# Side-chain recognition between a minibinder and a DUF4194 protein

The target was a DUF4194 domain-containing protein.

Target sequence: MENENNKISLSSFLYSDNSEDLFASIDYLLKDGVHFQKEGKQINQYNFISQNEESLKMYYNAFFKVDLVKGGEDNASYYYLDFINNDRGNISDKHRYMLKSEYVIIGFLIYKIMFIDREFDLDSVKKLKEKIRLECEDYKQGIYTLIAKSKNTTPGNYNDEIIDKTIQSALEEFKKIGWITLDKDEFHTLPAFDRLLKVYEEYIINIEETLNELK

Starting binder sequence: PFEEFKELIEAIKEEYDSSDSKEAKFEYFIVALFLALKFAEEYELDNETFNEYLDYAIEVLSER

Predicted structure:
């Protein structure tokens, strides 16, 4: 009112030059759990979100009760809707991203193989499946047992063929949400893959605090 | 730090066992796996040592 422009509002992104071409697809993809990175085919969509960041944050918060969040840093930044820290909001479950439990396990194994076992150059789906089947053998039955306990199913129903199919399905989902690139047998992690660790950071902190109080 | 890790896993096991929701049980399982990753980063564990941590967590949580 005092002659200053405070023009950013929840509708401001509608007046951006590319809104007619970009917003509808961005909106559906964000609600489907896609992470937009400053790379490849995503660059125009990323730039739209970045240029209208405050307006879009206000829009999603006001109408859908979810947060548009920027993760990562600098050139490895990405945008996504945060369903984990928010109430379910006004978006129905079929429009919210929900990562299947077994896919989280596959993500953990990819991280372990690449960054703990130091297989940094792993970029083949075939080799990933072989690594999980052969080099993680000591963990296979324990992991199957825990998955079965979590799903109330019999552990003996899991075998190498089912694991390979689960890996493939997980990679397709990770591609869909922008955590990896995947083209036939070639895959590469993207910066947003880091969110796998961040999702569980709060739970880790809570368990540590609980144990410290008991001591 | 392995003794500290074991104490945390036992605490997670108690929460895991007391939970009646399969979603909650799965969350505690995932937390245990990612706790091992946190220790690997913080103490710069080599892969053999990390596998010992992971083995312990999986064995404890797969009991009963």
């Amino acid at each position: 009112m005092e002659n200053e422009n405070n023009k950013i509002s929840l509708s401001s992104f509608l007046y951006s030059d590319n809104s007619e071409d970009l917003f509808a697809s961005i909106d559906y993809l964000l609600k489907d759990g896609v992470h937009f990175q400053k790379e490849g085919k995503q660059i125009n969509q990323y730039n739209f979100i970045s240029q209208n960041e405050e307006s879009l944050k206000m829009y999603y918060n006001a109408f859908f009760k979810v947060d548009l969040v920027k993760g990562g840093e600098d050139n490895a930044s990405y945008y996504y809707l945060d369903f984990i820290n928010n109430d379910r909001g006004n978006i129905s479950d079929k429009h919210r991203y929900m990562l299947k439990s077994e896919y989280v396990i596959i993500g953990f194994l990819i991280y372990k193989i690449m960054f703990i076992d130091r297989e940094f150059d792993l970029d083949s789906v075939k080799k990933l499946k072989e690594k999980i089947r052969l080099e993680c053998e000591d963990y296979k039955q324990g992991i199957y047992t825990l998955i079965a306990k979590s799903k109330n199913t019999t552990p003996g129903n899991y075998n190498d063929e089912i694991i390979d199919k689960t890996i493939q399905s997980a990679l397709e989902e990770f591609k869909k949400i922008g955590w990896i690139t995947l083209d036939k047998d070639e895959f590469h992690t993207l910066p947003a893959f880091d969110r796998l660790l961040k999702v569980y950071e709060e739970y880790i902190i809570n368990i540590e605090e609980t144990l410290n109080e008991l001591k | 730090p392995f003794e500290e890790f074991k104490e945390l896993i036992e605490a997670i096991k108690e929460e895991y066992d007391s939970s009646d929701s399969k979603e909650a049980k799965f969350e505690y399982f995932i937390v245990a796996l990612f706790l091992a990753l946190k220790f690997a980063e913080e103490y710069e564990l080599d892969n053999e040592t990390f596998n010992e941590y992971l083995d312990y967590a999986i064995e404890v949580l797969s009991e009963r």

All structures and binding changes described here are computational predictions, not experimental observations.

## Round 1: E7D + F34M + L35F + L61F

Binder E7 formed a salt bridge with target K215, while F34 lay against target F108, L196, L197 and Y200. L35 grazed target I204 and E208, and L61 touched target L146 and hydrogen-bonded through the backbone to K149.

Were the binder to take on these swaps, the predicted result would be essentially no change in binding, so the starting design remained the running best. D7 and F61 had no lasting contacts, M34 kept only target L196 and Y200, and F35 settled against I204, I207 and E208. Gains and losses may have cancelled.

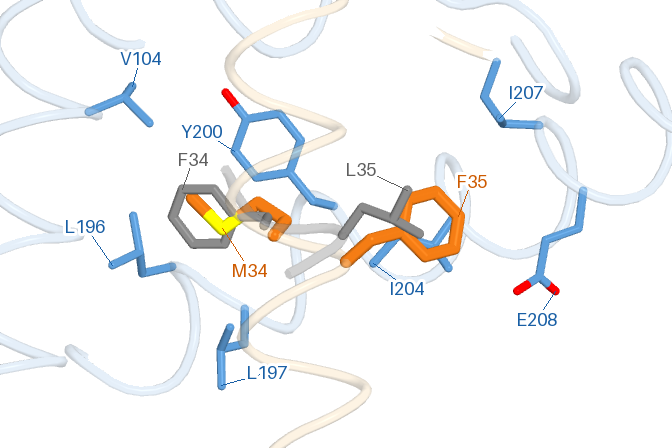
F34M and L35F near target L196, Y200, I204 and I207, with old side chains gray, new ones orange and target residues blue. The close-ups each come from a single predicted structure, whose polar contacts are dashed; a bond that most other predictions lack is treated as absent in the text.

## Round 2: K22L + L35F + F50Y + N51I

Binder K22 rested on target S150 and K151, L35 skimmed I204 and E208, F50 met K112 and I116, and N51 hydrogen-bonded to K112.

In silico, these swaps lowered affinity for the target, and they were dropped. The variant could not be placed reliably. Isoleucine cannot reproduce asparagine's side-chain hydrogen bond, a possible cost, but no swap was isolated.

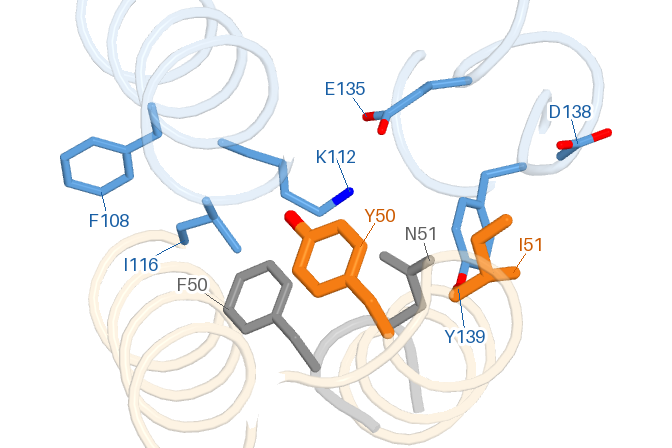
F50Y and N51I near target F108, K112, I116 and Y139.

## Round 3: L54H

L54, on the binder's third helix, leaned against target F108 and Y139.

Modeling suggested that, upon L54H, the binder lost affinity, so leucine stayed. The binding geometry was uncertain, but a polar imidazole probably suited these aromatic neighbors less well than a hydrocarbon side chain.

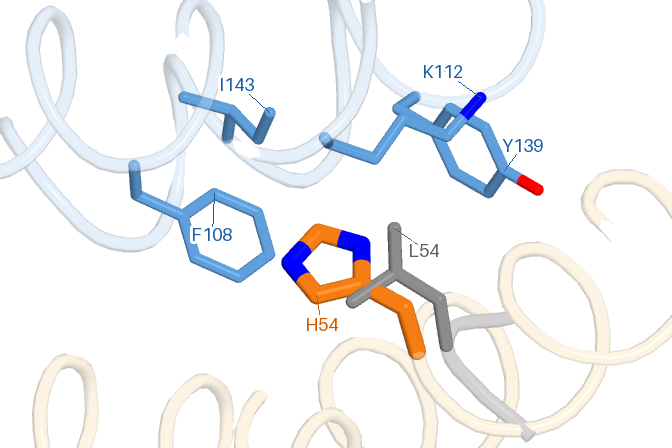
L54H, overlaid on the earlier design's pose, near target F108, K112, Y139 and I143.

## Round 4: E27Y

E27, on the binder's second helix, made only glancing contact with target Y200 and Y203.

The binder bearing E27Y was predicted to underperform the running best and was set aside. No dependable pose emerged. A bulky ring may have fitted this spot less well than a carboxylate able to accept hydrogen bonds.

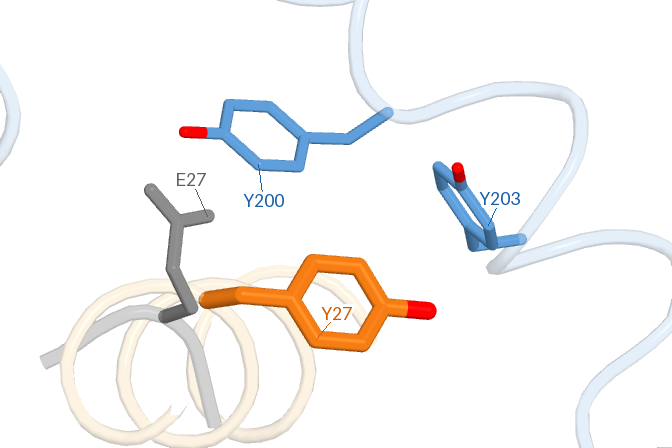
E27Y beside target Y200 and Y203.

## Round 5: L35I

Binder L35, also on the second helix, brushed target I204 and E208.

The L35I variant was thought to leave the binder less able to bind the target, and leucine was retained. Its placement was unresolved, and leucine's faint contacts did not explain why so conservative a swap mattered.

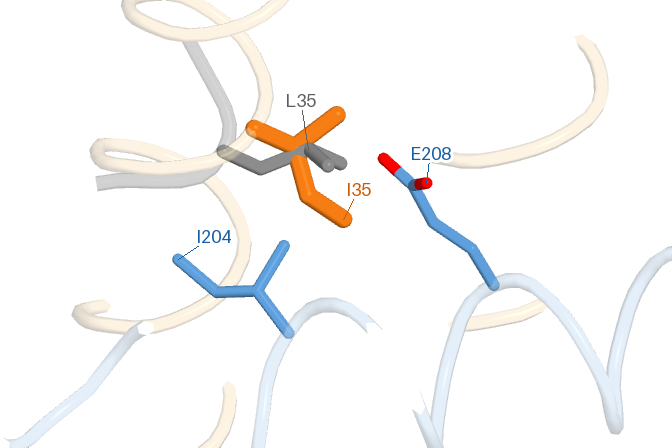
L35I beside target I204 and E208.

## Round 6: E63L

E63, in the binder's C-terminal tail, lay just within reach of target K149.

Were the binder to adopt E63L, the expected result would be a loss of binding, so the swap was discarded. Although the pose was uncertain, removing a negative charge near lysine may have cost a useful attraction.

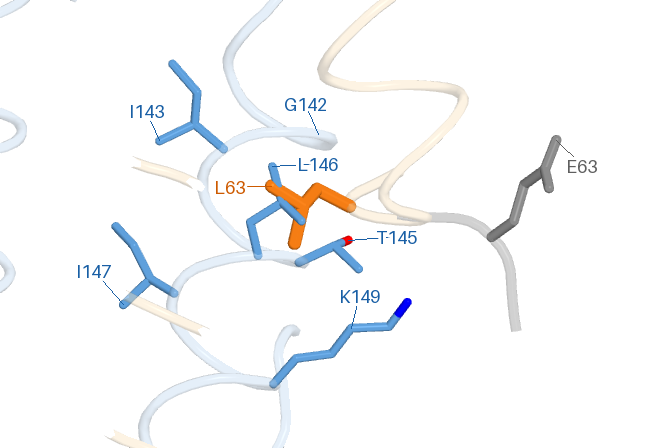
E63L, overlaid on the earlier design's pose, near target L146 and K149.

## Round 7: I12R + L37E + L54A

Binder I12 touched target I207, L37 nestled against F108, Y111 and I116, and L54 met F108 and Y139.

In silico, the combination sharply lowered affinity and was rejected. No trustworthy complex was obtained. Charging two hydrophobic contact residues and truncating another plausibly dismantled much of the nonpolar interface, though their separate costs were unknown.

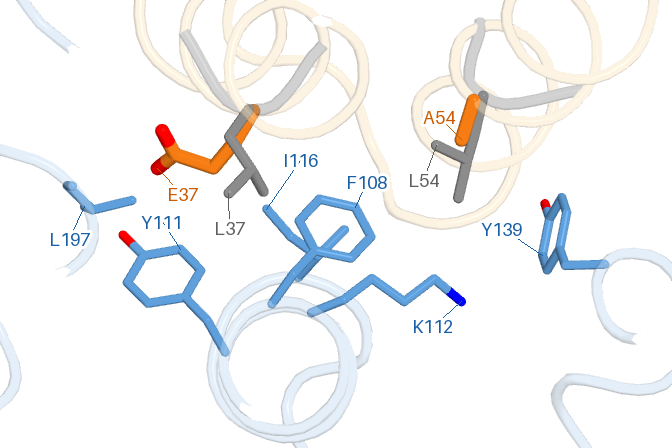
L37E and L54A, overlaid on the earlier design's pose, near target F108, Y111, I116 and Y139.

## Round 8: A40E + N51L + E63D

Binder A40 grazed target I116, N51 hydrogen-bonded to K112, and E63 lightly touched K149.

Modeling suggested that, upon these swaps, the binder lost much affinity, and none was kept. The pose was again unsettled. As in round 2, position 51 gave up its hydrogen-bonding group, but a new charge near target I116 or the shorter reach of D63 could also have contributed.

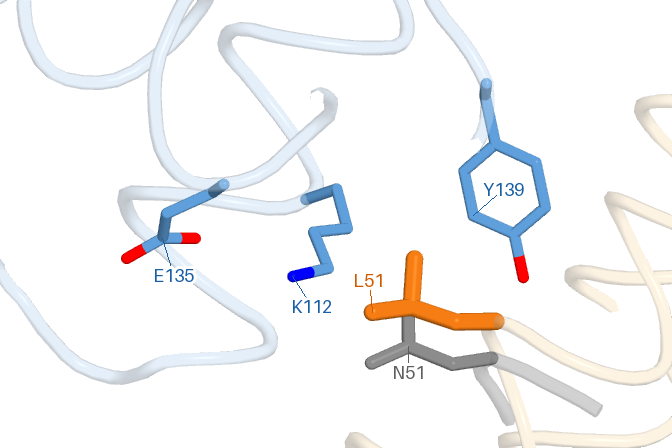
N51L near target K112, E135 and Y139.

## Round 9: E63R

Binder E63 still sat at the fringe of the interface, beside target K149.

The binder bearing E63R underperformed the running best in the predictions, so glutamate stayed. Without a reliable pose, repulsion from the lysine was only a conjecture. Leucine, arginine and aspartate (the last alongside other swaps) had all fared worse, suggesting that both charge and reach might matter.

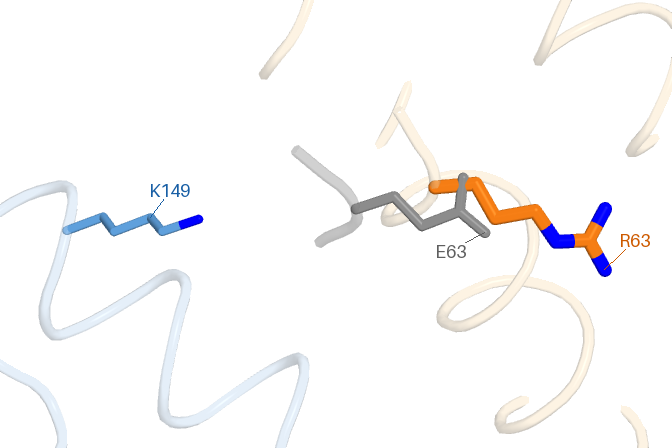
E63R beside target K149.

## Round 10: N47S

N47, near the start of the binder's third helix, rested against target I116.

The N47S variant was thought to leave the binder far better able to bind, and it became the running best. S47 hydrogen-bonded to target D117, while binder I30 shifted from target I105 to S101. The compact hydroxyl probably met the carboxylate at a more favorable distance than the amide could, and may have helped the whole binder settle.

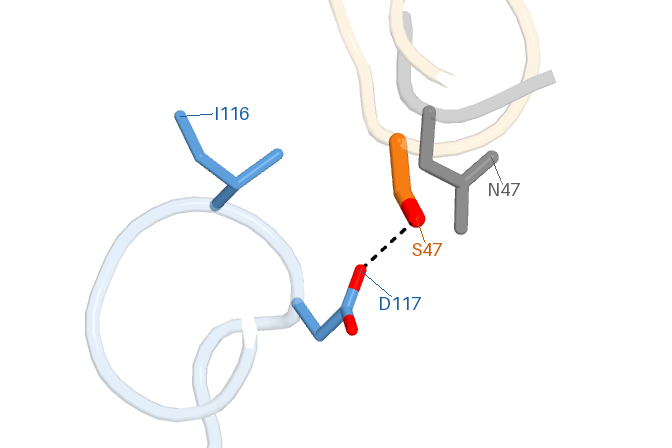
N47S beside target I116 and D117.

## Round 11: E4R + A11F + F39Y

Binder A11, on the first helix, touched target L211. Neither E4 nor F39 had a persistent target contact.

Were the binder to take on these swaps, the predicted result would be improved binding, and all were carried forward. F11 spread across target I207, T210, L211 and L214. R4 hydrogen-bonded to target N212 but approached the like-charged K215, and Y39 grazed E208. Covering a hydrophobic patch with a large ring was a plausible benefit, although its contribution was not isolated.

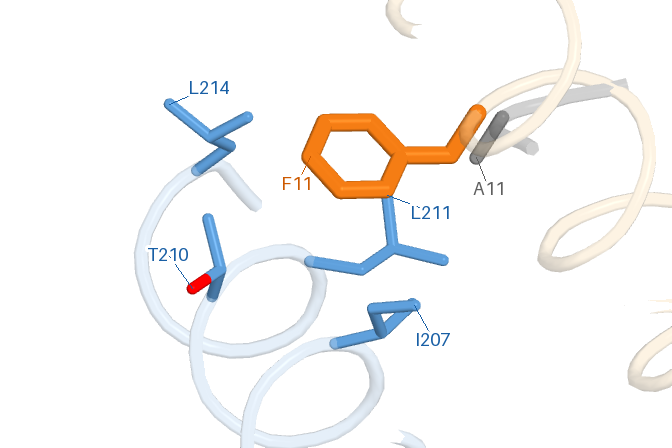
A11F among target I207, T210, L211 and L214.

## Round 12: F11L + F26Y + E27D + F34S

Binder F11 covered the patch around target L211, and F26 met S101, I105 and L146. Binder E27 now hydrogen-bonded to target S101 and Y200, while F34 lay against V104, F108, L196 and Y200.

In silico, these swaps reduced affinity, so the round 11 design stood. L11 kept only target I207 and L211, Y26 lay against L146 and K149, and S34 merely skimmed F108, Y200 and I204. D27 preserved the hydrogen bonds, making lost hydrophobic coverage the likelier explanation.

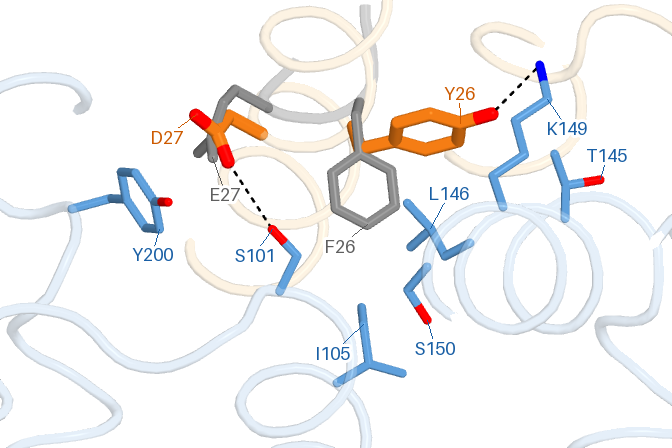
F26Y and E27D near target S101, I105, L146, K149 and Y200.

## Round 13: F29Y

F29, on the binder's second helix, lay over target G142 and L146.

Modeling suggested that, upon F29Y, the binder roughly retained its affinity, and the running best was unchanged. Y29 kept target L146 but lost G142, while binder E7 picked up target L211. The ring apparently preserved the useful contact, with little to gain from the hydroxyl.

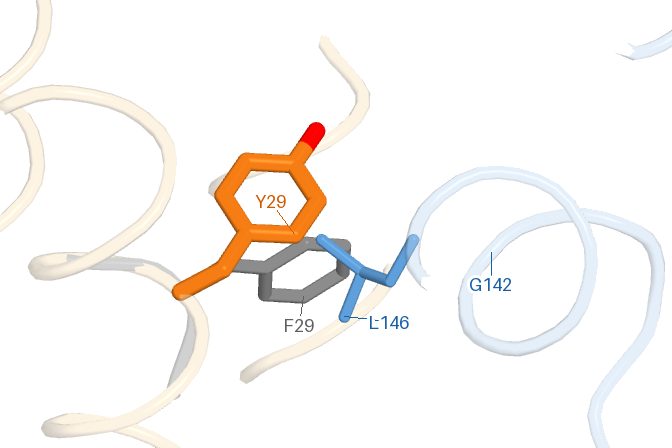
F29Y beside target G142 and L146.

## Round 14: L37K

Binder L37 sat among target F108, Y111, I116 and L197.

The binder bearing L37K was predicted to fall far short of the running best and was discarded. K37 retained only target Y111 and L197. Burying a charge among these hydrophobic residues was probably costly, consistent with the glutamate included in round 7.

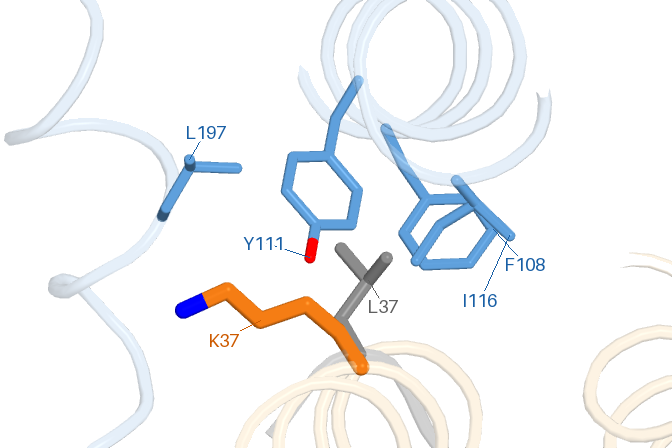
L37K among target F108, Y111, I116 and L197.

## Round 15: E15L + F26I + F29Y + L35A

Binder E15 had no stable target contact. Binder F26 met target S101, I105 and L146, F29 covered G142 and L146, and L35 touched I204.

This variant was thought to leave the binder better able to bind, and it became the running best with all its swaps. L15 reached target I207, I26 met L146 and S150, Y29 kept L146, and A35 grazed I204. Binder K22 gained a hydrogen bond to target N152, and R4 lost its contacts with N212 and the like-charged K215. Extra hydrophobic contact from L15 may have helped, but only F29Y had been tried alone, with little effect.

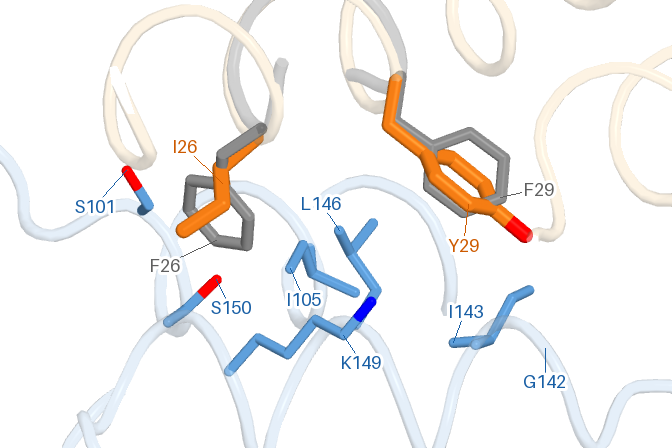
F26I and F29Y near target I105, G142, L146 and S150.

## Round 16: Y28F + I30M + K38N + A40L

Binder Y28 brushed target Y203, I30 met S101, I105 and Y200, and A40 grazed I116. Binder K38 lay along target E201, I204 and I205 and formed a salt bridge with E208.

Were the binder to adopt these swaps, the expected result would be a large loss of binding, so none was kept. No reliable pose was found. Asparagine lacks lysine's charge and reach, making the salt bridge a likely casualty, though the other swaps could have disturbed the fit.

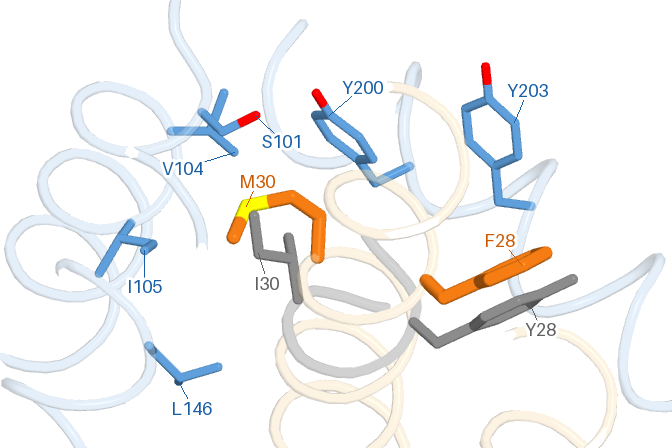
I30M and Y28F near target S101, I105, Y200 and Y203.

## The final design

The best design overall came from round 15 and carried E4R + A11F + E15L + F26I + F29Y + L35A + F39Y + N47S. It was predicted to bind far better than the starting design, with a confidently modeled interface.

Final binder sequence: PFERFKELIEFIKELYDSSDSKEAKIEYYIVALFAALKYAEEYELDSETFNEYLDYAIEVLSER

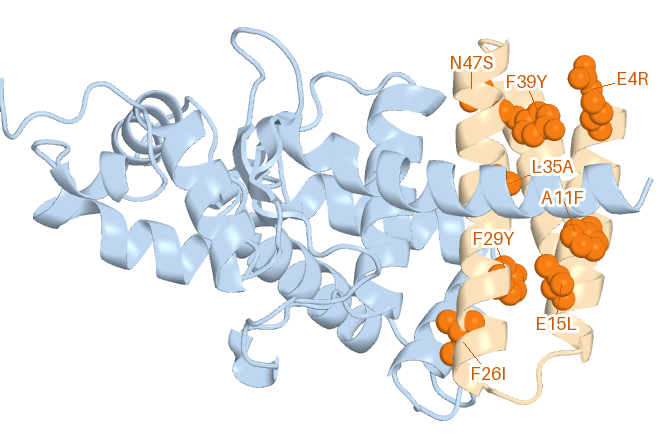
The final complex, with the target pale blue, the binder pale orange and side chains that differ from the start shown as orange spheres.

## What this target wants from a binder

The predictions favored a hydrophobic center, with binder L33, F34, L37, F50 and L54 gathered around target F108, and I30 and V31 against target Y200. Leucine at binder positions 37 and 54 had the most direct support. The best design also covered the target's I207 and L211 patch with F11 and L15, and target L146 with I26 and Y29. Either phenylalanine or tyrosine served at binder position 29.

Around this center, the predictions favored well-matched polar groups, most clearly a small hydroxyl at binder position 47 for target D117. The best design retained binder E27 for hydrogen bonding to target Y200, K38 opposite target E208, D55 opposite target K140, and E63 opposite target K149.

They disfavored a charge at binder position 37, histidine at 54, tyrosine at 27, isoleucine at 35, and leucine or arginine at 63. Shrinking F11 or F34, removing the charge of K38 and making N51 hydrophobic also looked unfavorable, though those swaps were only tried alongside others.